Designing a minibinder against SirA

How can a small protein cover a patch of oily side chains while satisfying the polar groups scattered among them? That is the problem posed by this site on SirA, the sporulation inhibitor of replication protein from Bacillota, where leucines and aromatic rings lie beside amides, a glutamate and loop backbone. Nothing here was measured: every structure and every effect on binding is a model's prediction.

The target sequence: MKYMIYEYATGMEKLFEQYPHLKDYFDSLTLDNNYLIQLMECAYKNVDYLNDVIYSALSKRQEYHRIGHLHIFENQLTHEIIRLEVKKYAIEVESRDKNNIFFDILYHNLKSYVIINGNL

The starting binder, 93 residues long: MKTSIELIFEFVEKVIKEAEKNKDKDLIAVALIILVKAKQALEEEEEEEEERIITVRVSKSFLKDERRRRAWDELAEVLARNGIEVEAELYDD

The predicted pose of the binder on its target:
Amino acid sequence: MKYMIYEYATGMEKLFEQYPHLKDYFDSLTLDNNYLIQLMECAYKNVDYLNDVIYSALSKRQEYHRIGHLHIFENQLTHEIIRLEVKKYAIEVESRDKNNIFFDILYHNLKSYVIINGNL
Amino acid sequence: MKTSIELIFEFVEKVIKEAEKNKDKDLIAVALIILVKAKQALEEEEEEEEERIITVRVSKSFLKDERRRRAWDELAEVLARNGIEVEAELYDD
Repeated sequence: MKYMIYEYATGMEKLFEQYPHLKDYFDSLTLDNNYLIQLMECAYKNVDYLNDVIYSALSKRQEYHRIGHLHIFENQLTHEIIRLEVKKYAIEVESRDKNNIFFDILYHNLKSYVIINGNL
Repeated sequence: MKTSIELIFEFVEKVIKEAEKNKDKDLIAVALIILVKAKQALEEEEEEEEERIITVRVSKSFLKDERRRRAWDELAEVLARNGIEVEAELYDD
């Protein structure tokens, strides 16, 4: 399965607390809206810092490989491949399960985030 | 009684609900951009005499639609009453 993780910009968490149904509009947004990129730039944090966080956590593991902003982990027992790409304002994860080694790292480093399932 | 952000949100929600009826996803996104930027502008510390300005990038064809232009003007007026000037940065589409 493939899913997207977004870390909220400072202040967005308070906005959602004041207006909980507002989050439904954000969760219903599609990727093919020309204005979505502009909204992401103002509503979400730049997550490029996570590239080094992930690398530092996994660099000694033989199962782990990094190609730029793409992080790959292969389970040698099951031959499952987990792919994580750090995009400027989003994290794209391709895995069999939501609970994986990358998610454990992200959970400890993200304070306010949302996970949106992508079917592409 | 109502704060600036509460008034702005009421008008944004009104615009979004009408845009949903017309299946206008672009207007929904633009209204949300305005709301997020207005919230951020109201949270910044500013000198008392300095106006807050937000800039929203919209296509030229977006504002040629009468319904979208009325919604934009309504939101811009609400923001102006609350000390925020809305500027459109136009691009060709």

Each step makes substitutions in the binder and is compared with the parent, the best design so far.

1. Which binds more tightly, the p.Val56Thr + p.Phe62Glu variant or the parent? The parent is predicted to, and it stays. Thr56 gains a hydrogen bond to target Gln38, and Glu62 gains one to target Tyr35. However, that tyrosine loses its packing against binder Phe62 and Val58, and the new bonds may not repay the lost nonpolar cover.

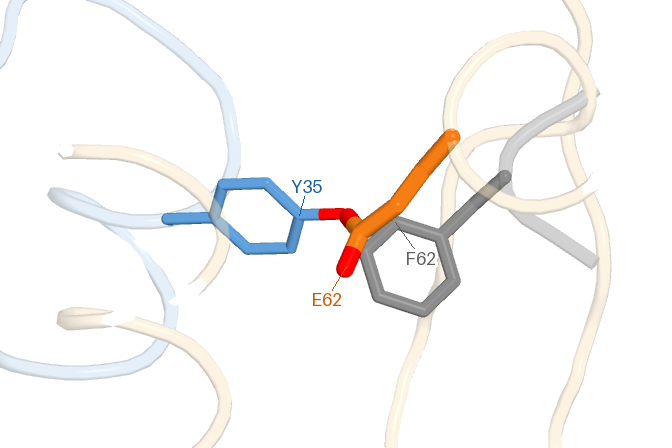
Close-up of p.Phe62Glu beside target Tyr35, with the old side chain gray, the new one orange and target residues blue. In every panel, a dashed line is a polar contact in that particular model; some don't hold up in repeat predictions, and the text doesn't count them.

2. Is p.Phe9Lys + p.Ser59Pro enhancing, neutral or detrimental? Detrimental to predicted affinity, so it is dropped. Phe9 lay against target Tyr19, His21 and Leu22; of these, lysine keeps only Tyr19, while hydrogen-bonding to Gln18. Proline, lacking both an amide hydrogen and a hydroxyl, gives up serine's backbone and side-chain bonds to target Tyr35. Either loss could be responsible.

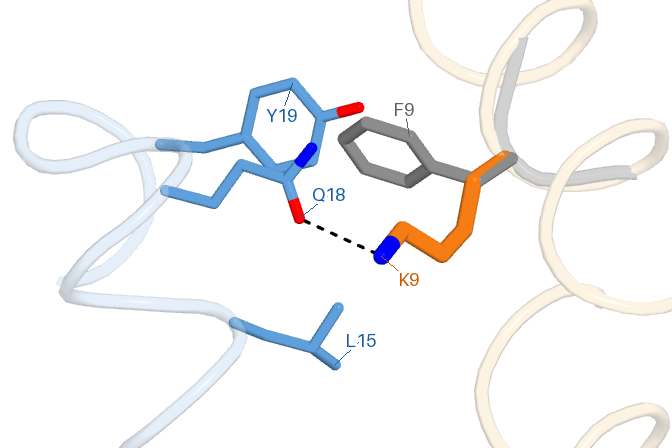
Close-up of p.Phe9Lys with target Leu15, Gln18 and Tyr19, the old binder overlaid on the new pose.

3. How does p.Phe9Met + p.Ile16Ala alter recognition of the target? Modelled recognition is about the same, and the parent stays. Met9 lets go of target His21 but holds Tyr19 and Leu22, and Ala16 still reaches target Tyr25. Position 9 seems not to need a ring.

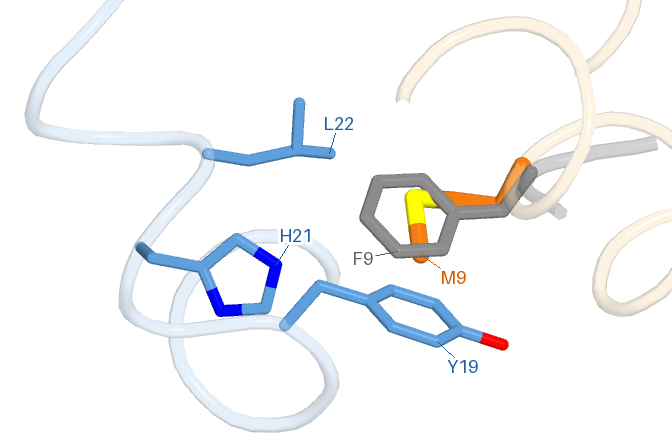
Close-up of p.Phe9Met with target Tyr19, His21 and Leu22.

4. Can p.Lys37Phe + p.Ser59Ile be regarded as beneficial? No, it is predicted to be inconsequential and is not kept. Phe37 rests against target Cys42 as lysine did. Ile59, unlike proline, preserves the backbone bond to target Tyr35, suggesting that serine's hydroxyl is dispensable.

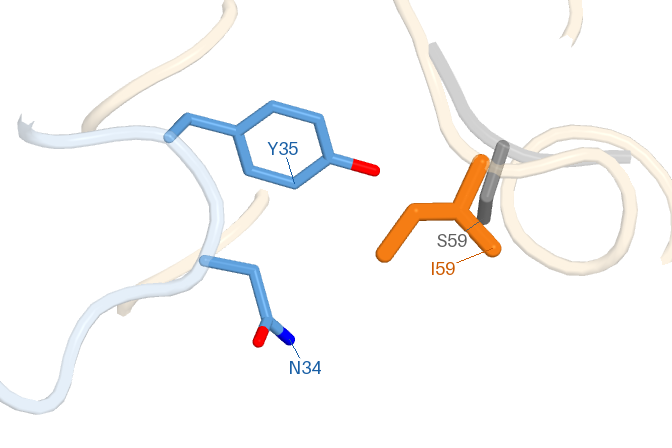
Close-up of p.Ser59Ile with target Asn34 and Tyr35.

5. How would binding shift with p.Lys17Arg + p.Leu32Ile? It is not expected to shift, so the parent stays. Lys17 only grazed target Tyr25, and arginine finds no lasting partner. Ile32 keeps target Leu39 and trades Tyr25 and Phe26 for Leu22, apparently an even exchange of nonpolar surfaces.

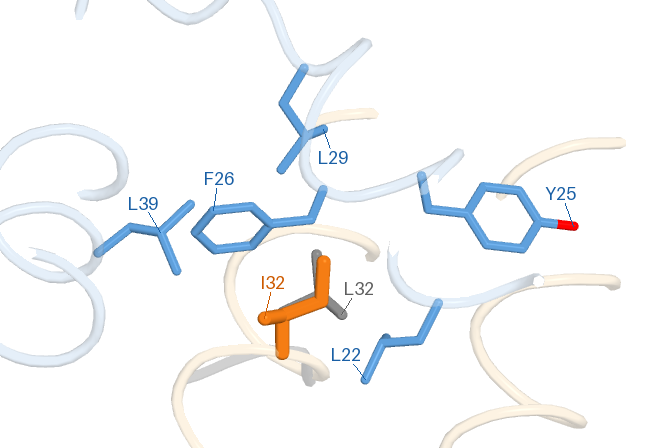
Close-up of p.Leu32Ile with target Leu22, Tyr25, Phe26, Leu29 and Leu39.

6. Assume p.Glu6Gln + p.Val30Ile is introduced: is binding predicted to drop? No, it is predicted to rise, and this becomes the parent. Gln6 sheds a charge but still only brushes target Tyr19. Ile30 offers target Tyr35 an extra carbon, perhaps a snugger fit. Nearby, binder Asp26 gains a bond to the backbone of target Asn34, and binder Ile33 reaches target Cys42. Neither substitution can be credited alone.

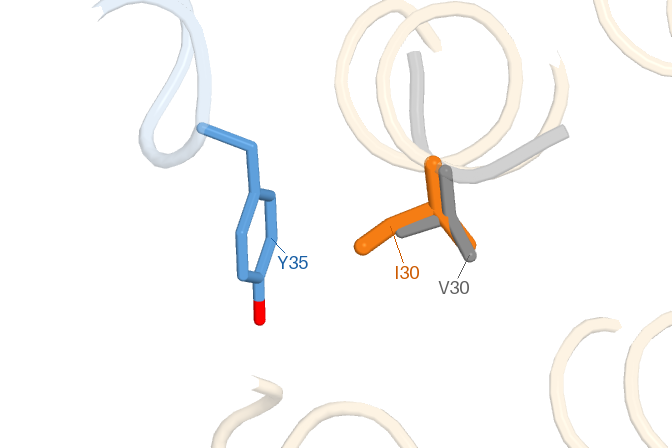
Close-up of p.Val30Ile with target Tyr35.

7. Does the p.Ile33Lys + p.Arg57Lys variant or the parent bind more tightly? The parent, by a large predicted margin. Ile33 nestled among target Gln38, Leu39 and Cys42; lysine hydrogen-bonds to Gln38 but abandons the others. Lys57 keeps the backbone bond to Gln38 yet loses arginine's salt bridge with target Glu41. Placing charge in a nonpolar spot and breaking an ion pair are both plausible costs.

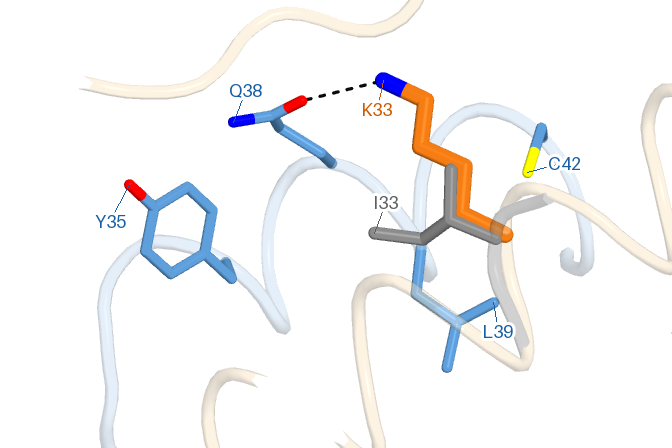
Close-up of p.Ile33Lys with target Tyr35, Gln38, Leu39 and Cys42.

8. Is p.Phe9Val + p.Glu87Arg enhancing, neutral or detrimental? Enhancing, by prediction, and both are carried forward. Valine keeps phenylalanine's contacts with target Tyr19 and Leu22, and its smaller size may be what lets binder Glu13 reach Leu22. Position 87 has no lasting target contact either way, so the contacts cannot explain any part it plays.

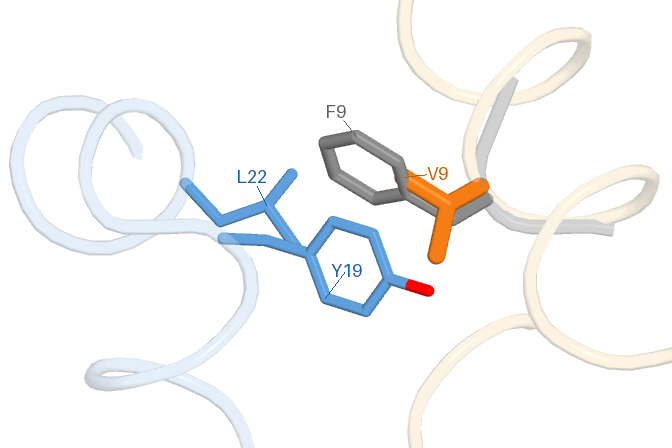
Close-up of p.Phe9Val with target Tyr19 and Leu22.

9. How does p.Ile30Trp + p.Leu32Phe alter recognition? Modelled recognition worsens, and the parent stays. Phe32 adds target Leu22 and Leu39 to leucine's partners, but Trp30 loses target Tyr35, and binder Asp26 parts from target Asn34. Tryptophan may be too large to sit where isoleucine did.

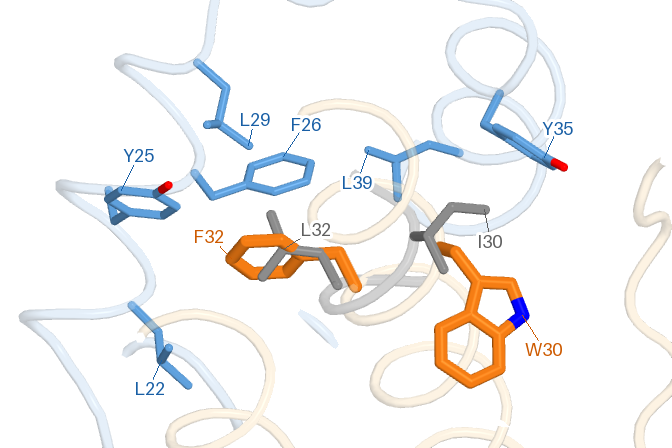
Close-up of p.Ile30Trp + p.Leu32Phe with target Leu22, Tyr25, Phe26, Tyr35 and Leu39.

10. Can p.Ile30Leu + p.Leu35Tyr be regarded as beneficial? No, it is predicted to be strongly detrimental and is discarded. Leu30 still meets target Tyr35. The binder's own new Tyr35, however, lies against target Leu15 instead of Leu22, and binder Val9 and Glu13 also lose Leu22. Uncovering that leucine is a plausible cause.

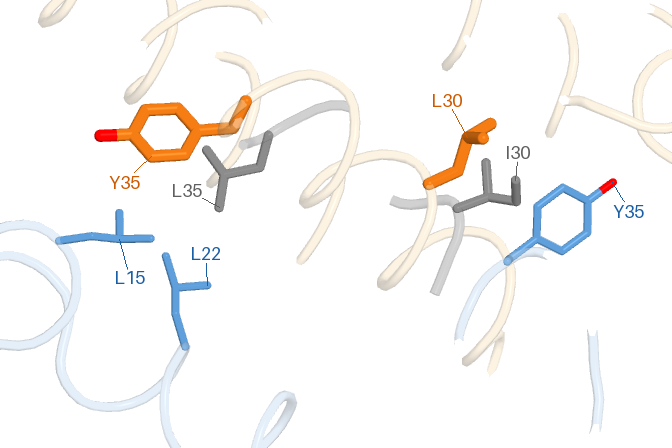
Close-up of p.Ile30Leu + p.Leu35Tyr with target Leu15, Leu22 and Tyr35.

11. How would binding shift with p.Glu20Met + p.Leu35Phe? It is expected to weaken, so the parent stays. Met20 settles against target Tyr25, which glutamate only skimmed, and Phe35 adds target Leu15 to Leu22. Yet binder Val36 loses target Ala43, and binder Lys39 loses its bond to the backbone of target Gly11. The ring may be crowding its neighbours.

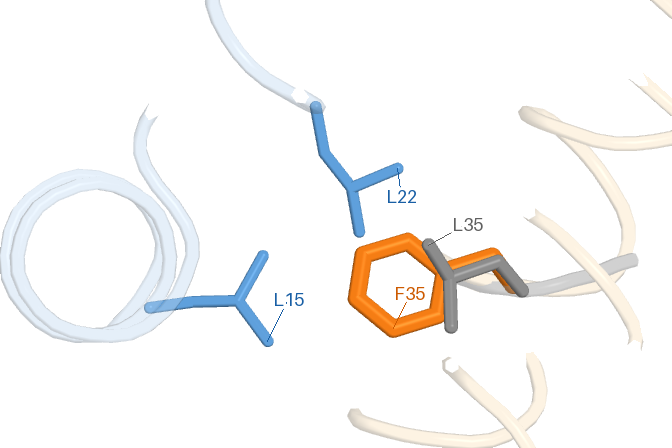
Close-up of p.Leu35Phe with target Leu15 and Leu22.

12. With p.Leu32Met + p.Lys37Tyr, is binding predicted to drop? Yes, and the pair is dropped. Met32 trades target Tyr25 for Leu22, while binder Glu13 and Leu35 lose Leu22. Tyr37 leans on target Cys42, which lysine only grazed in this parent. Since a ring at 37 was tolerated in step 4, methionine is the likelier, though unproven, cause.

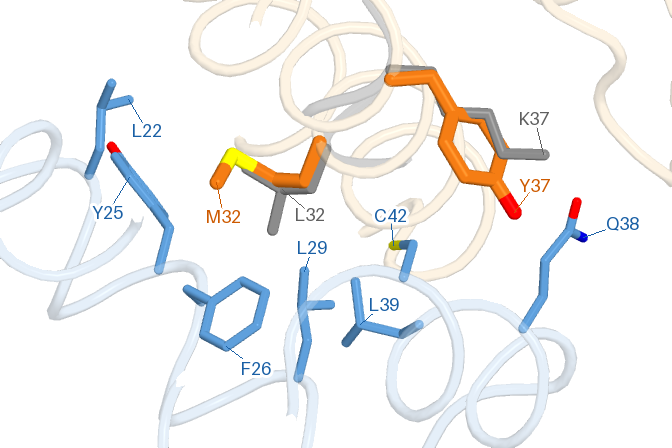
Close-up of p.Leu32Met + p.Lys37Tyr with target Leu22, Tyr25, Phe26, Leu29 and Cys42.

13. Which binds more tightly, the p.Glu13Asp + p.Gln40Tyr variant or the parent? The variant is predicted to, and it becomes the parent. Glu13 rested on target Leu22, whereas the shorter Asp13 hydrogen-bonds to target His21 and Tyr25, likely better company for a carboxylate. Tyr40 bonds to the backbone of target Thr10 in place of glutamine's bond to that of Cys42. Either could help.

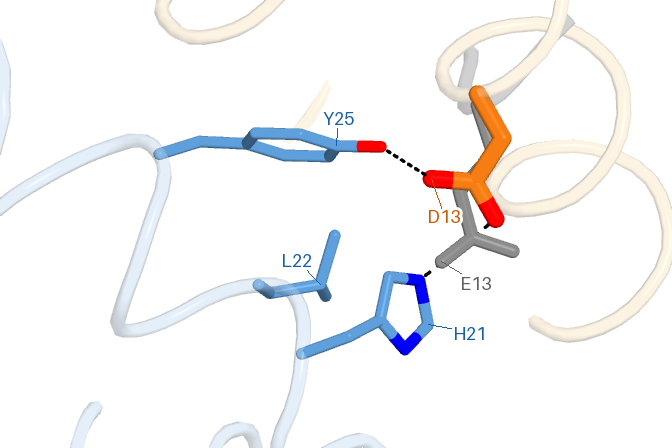
Close-up of p.Glu13Asp with target His21, Leu22 and Tyr25.

14. Is p.Gln6Glu + p.Tyr40Gln enhancing, neutral or detrimental? Detrimental to predicted affinity, so the parent stays. Both restore starting residues. Position 6 remains marginal to target Tyr19, while position 40 returns from the target's Thr10 backbone to Cys42. This hints that Tyr40 contributes, although the restored charge at 6 may also matter.

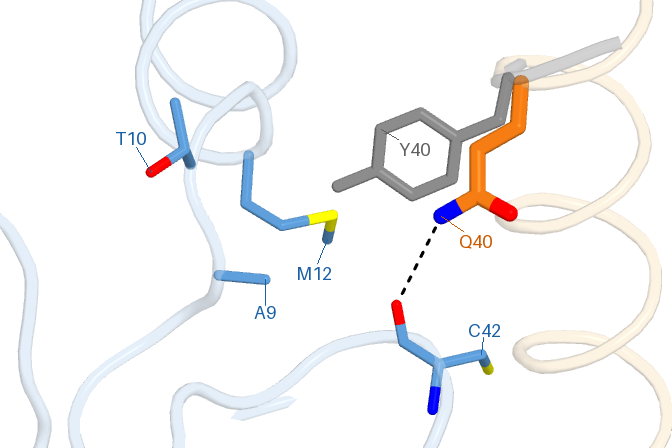
Close-up of p.Tyr40Gln with target Ala9, Thr10, Met12 and Cys42.

15. How does p.Glu20Tyr + p.Leu35Glu alter recognition? Modelled recognition worsens greatly, and the pair is discarded. Tyr20 loses even glutamate's faint touch on target Tyr25. Glu35 leaves target Leu22 for Leu15, the pose shifts, and binder Asp13 loses target His21. A carboxylate probably suits this leucine-lined spot poorly.

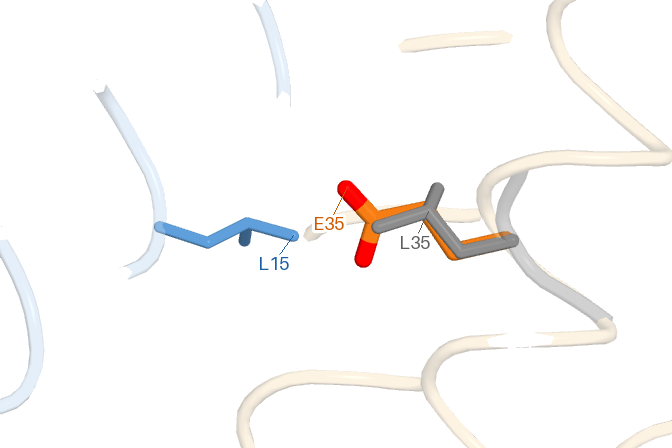
Close-up of p.Leu35Glu with target Leu15, the old binder overlaid on the new pose.

16. Can p.Lys39Met + p.Tyr40Leu be regarded as beneficial? No, it is predicted to be detrimental, and the parent stays. Met39 keeps lysine's contact with target Leu15, and Leu40 just brushes target Cys42. Neither side chain can replace the hydrogen bonds to the target's Gly11 and Thr10 backbone, which likely explains the decline.

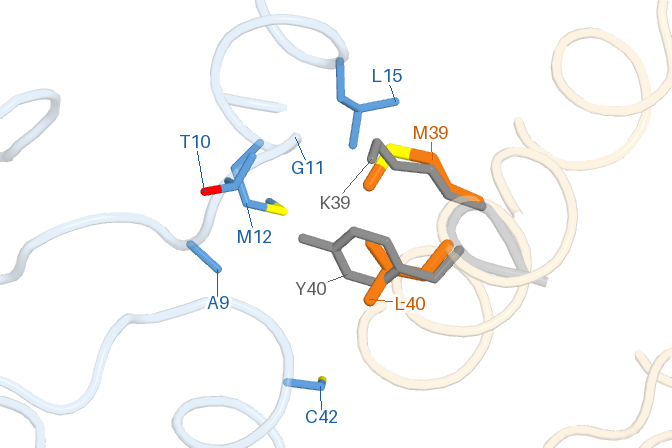
Close-up of p.Lys39Met + p.Tyr40Leu with target Thr10, Gly11, Leu15 and Cys42.

The best design comes from step 13 and carries p.Glu6Gln + p.Phe9Val + p.Glu13Asp + p.Val30Ile + p.Gln40Tyr + p.Glu87Arg. Its interface is modelled with confidence, and it is predicted to bind far better than the starting design.

Its sequence: MKTSIQLIVEFVDKVIKEAEKNKDKDLIAIALIILVKAKYALEEEEEEEEERIITVRVSKSFLKDERRRRAWDELAEVLARNGIEVRAELYDD

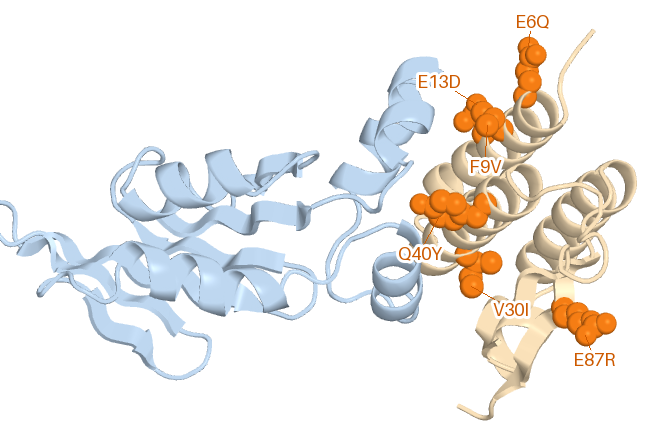
The final complex, with the target pale blue, the binder pale orange and side chains that differ from the start as orange spheres.

What, then, does SirA want from a binder? With the caution that substitutions came in pairs, the predictions favor a core of moderately sized aliphatic side chains. Binder Val9 and Leu35 cover target Leu22, Leu32 meets Tyr25, Phe26 and Leu39, Ile33 lies on Gln38 and Leu39, and Val36 reaches Met12, Cys42 and Ala43. Target Tyr35 is held by binder Ile30, Val58, Phe62 and the backbone at 59.

Around that core, they favor well-placed polar groups: binder Asp13 for target His21 and Tyr25, Asp26 for Asn34, Arg57 for Glu41, and Lys39 and Tyr40 for the loop backbone. They argue against charge at binder positions 9, 33, 35 and 62, rings at 30 and 35, proline at 59, and purely nonpolar side chains at 39 and 40 together.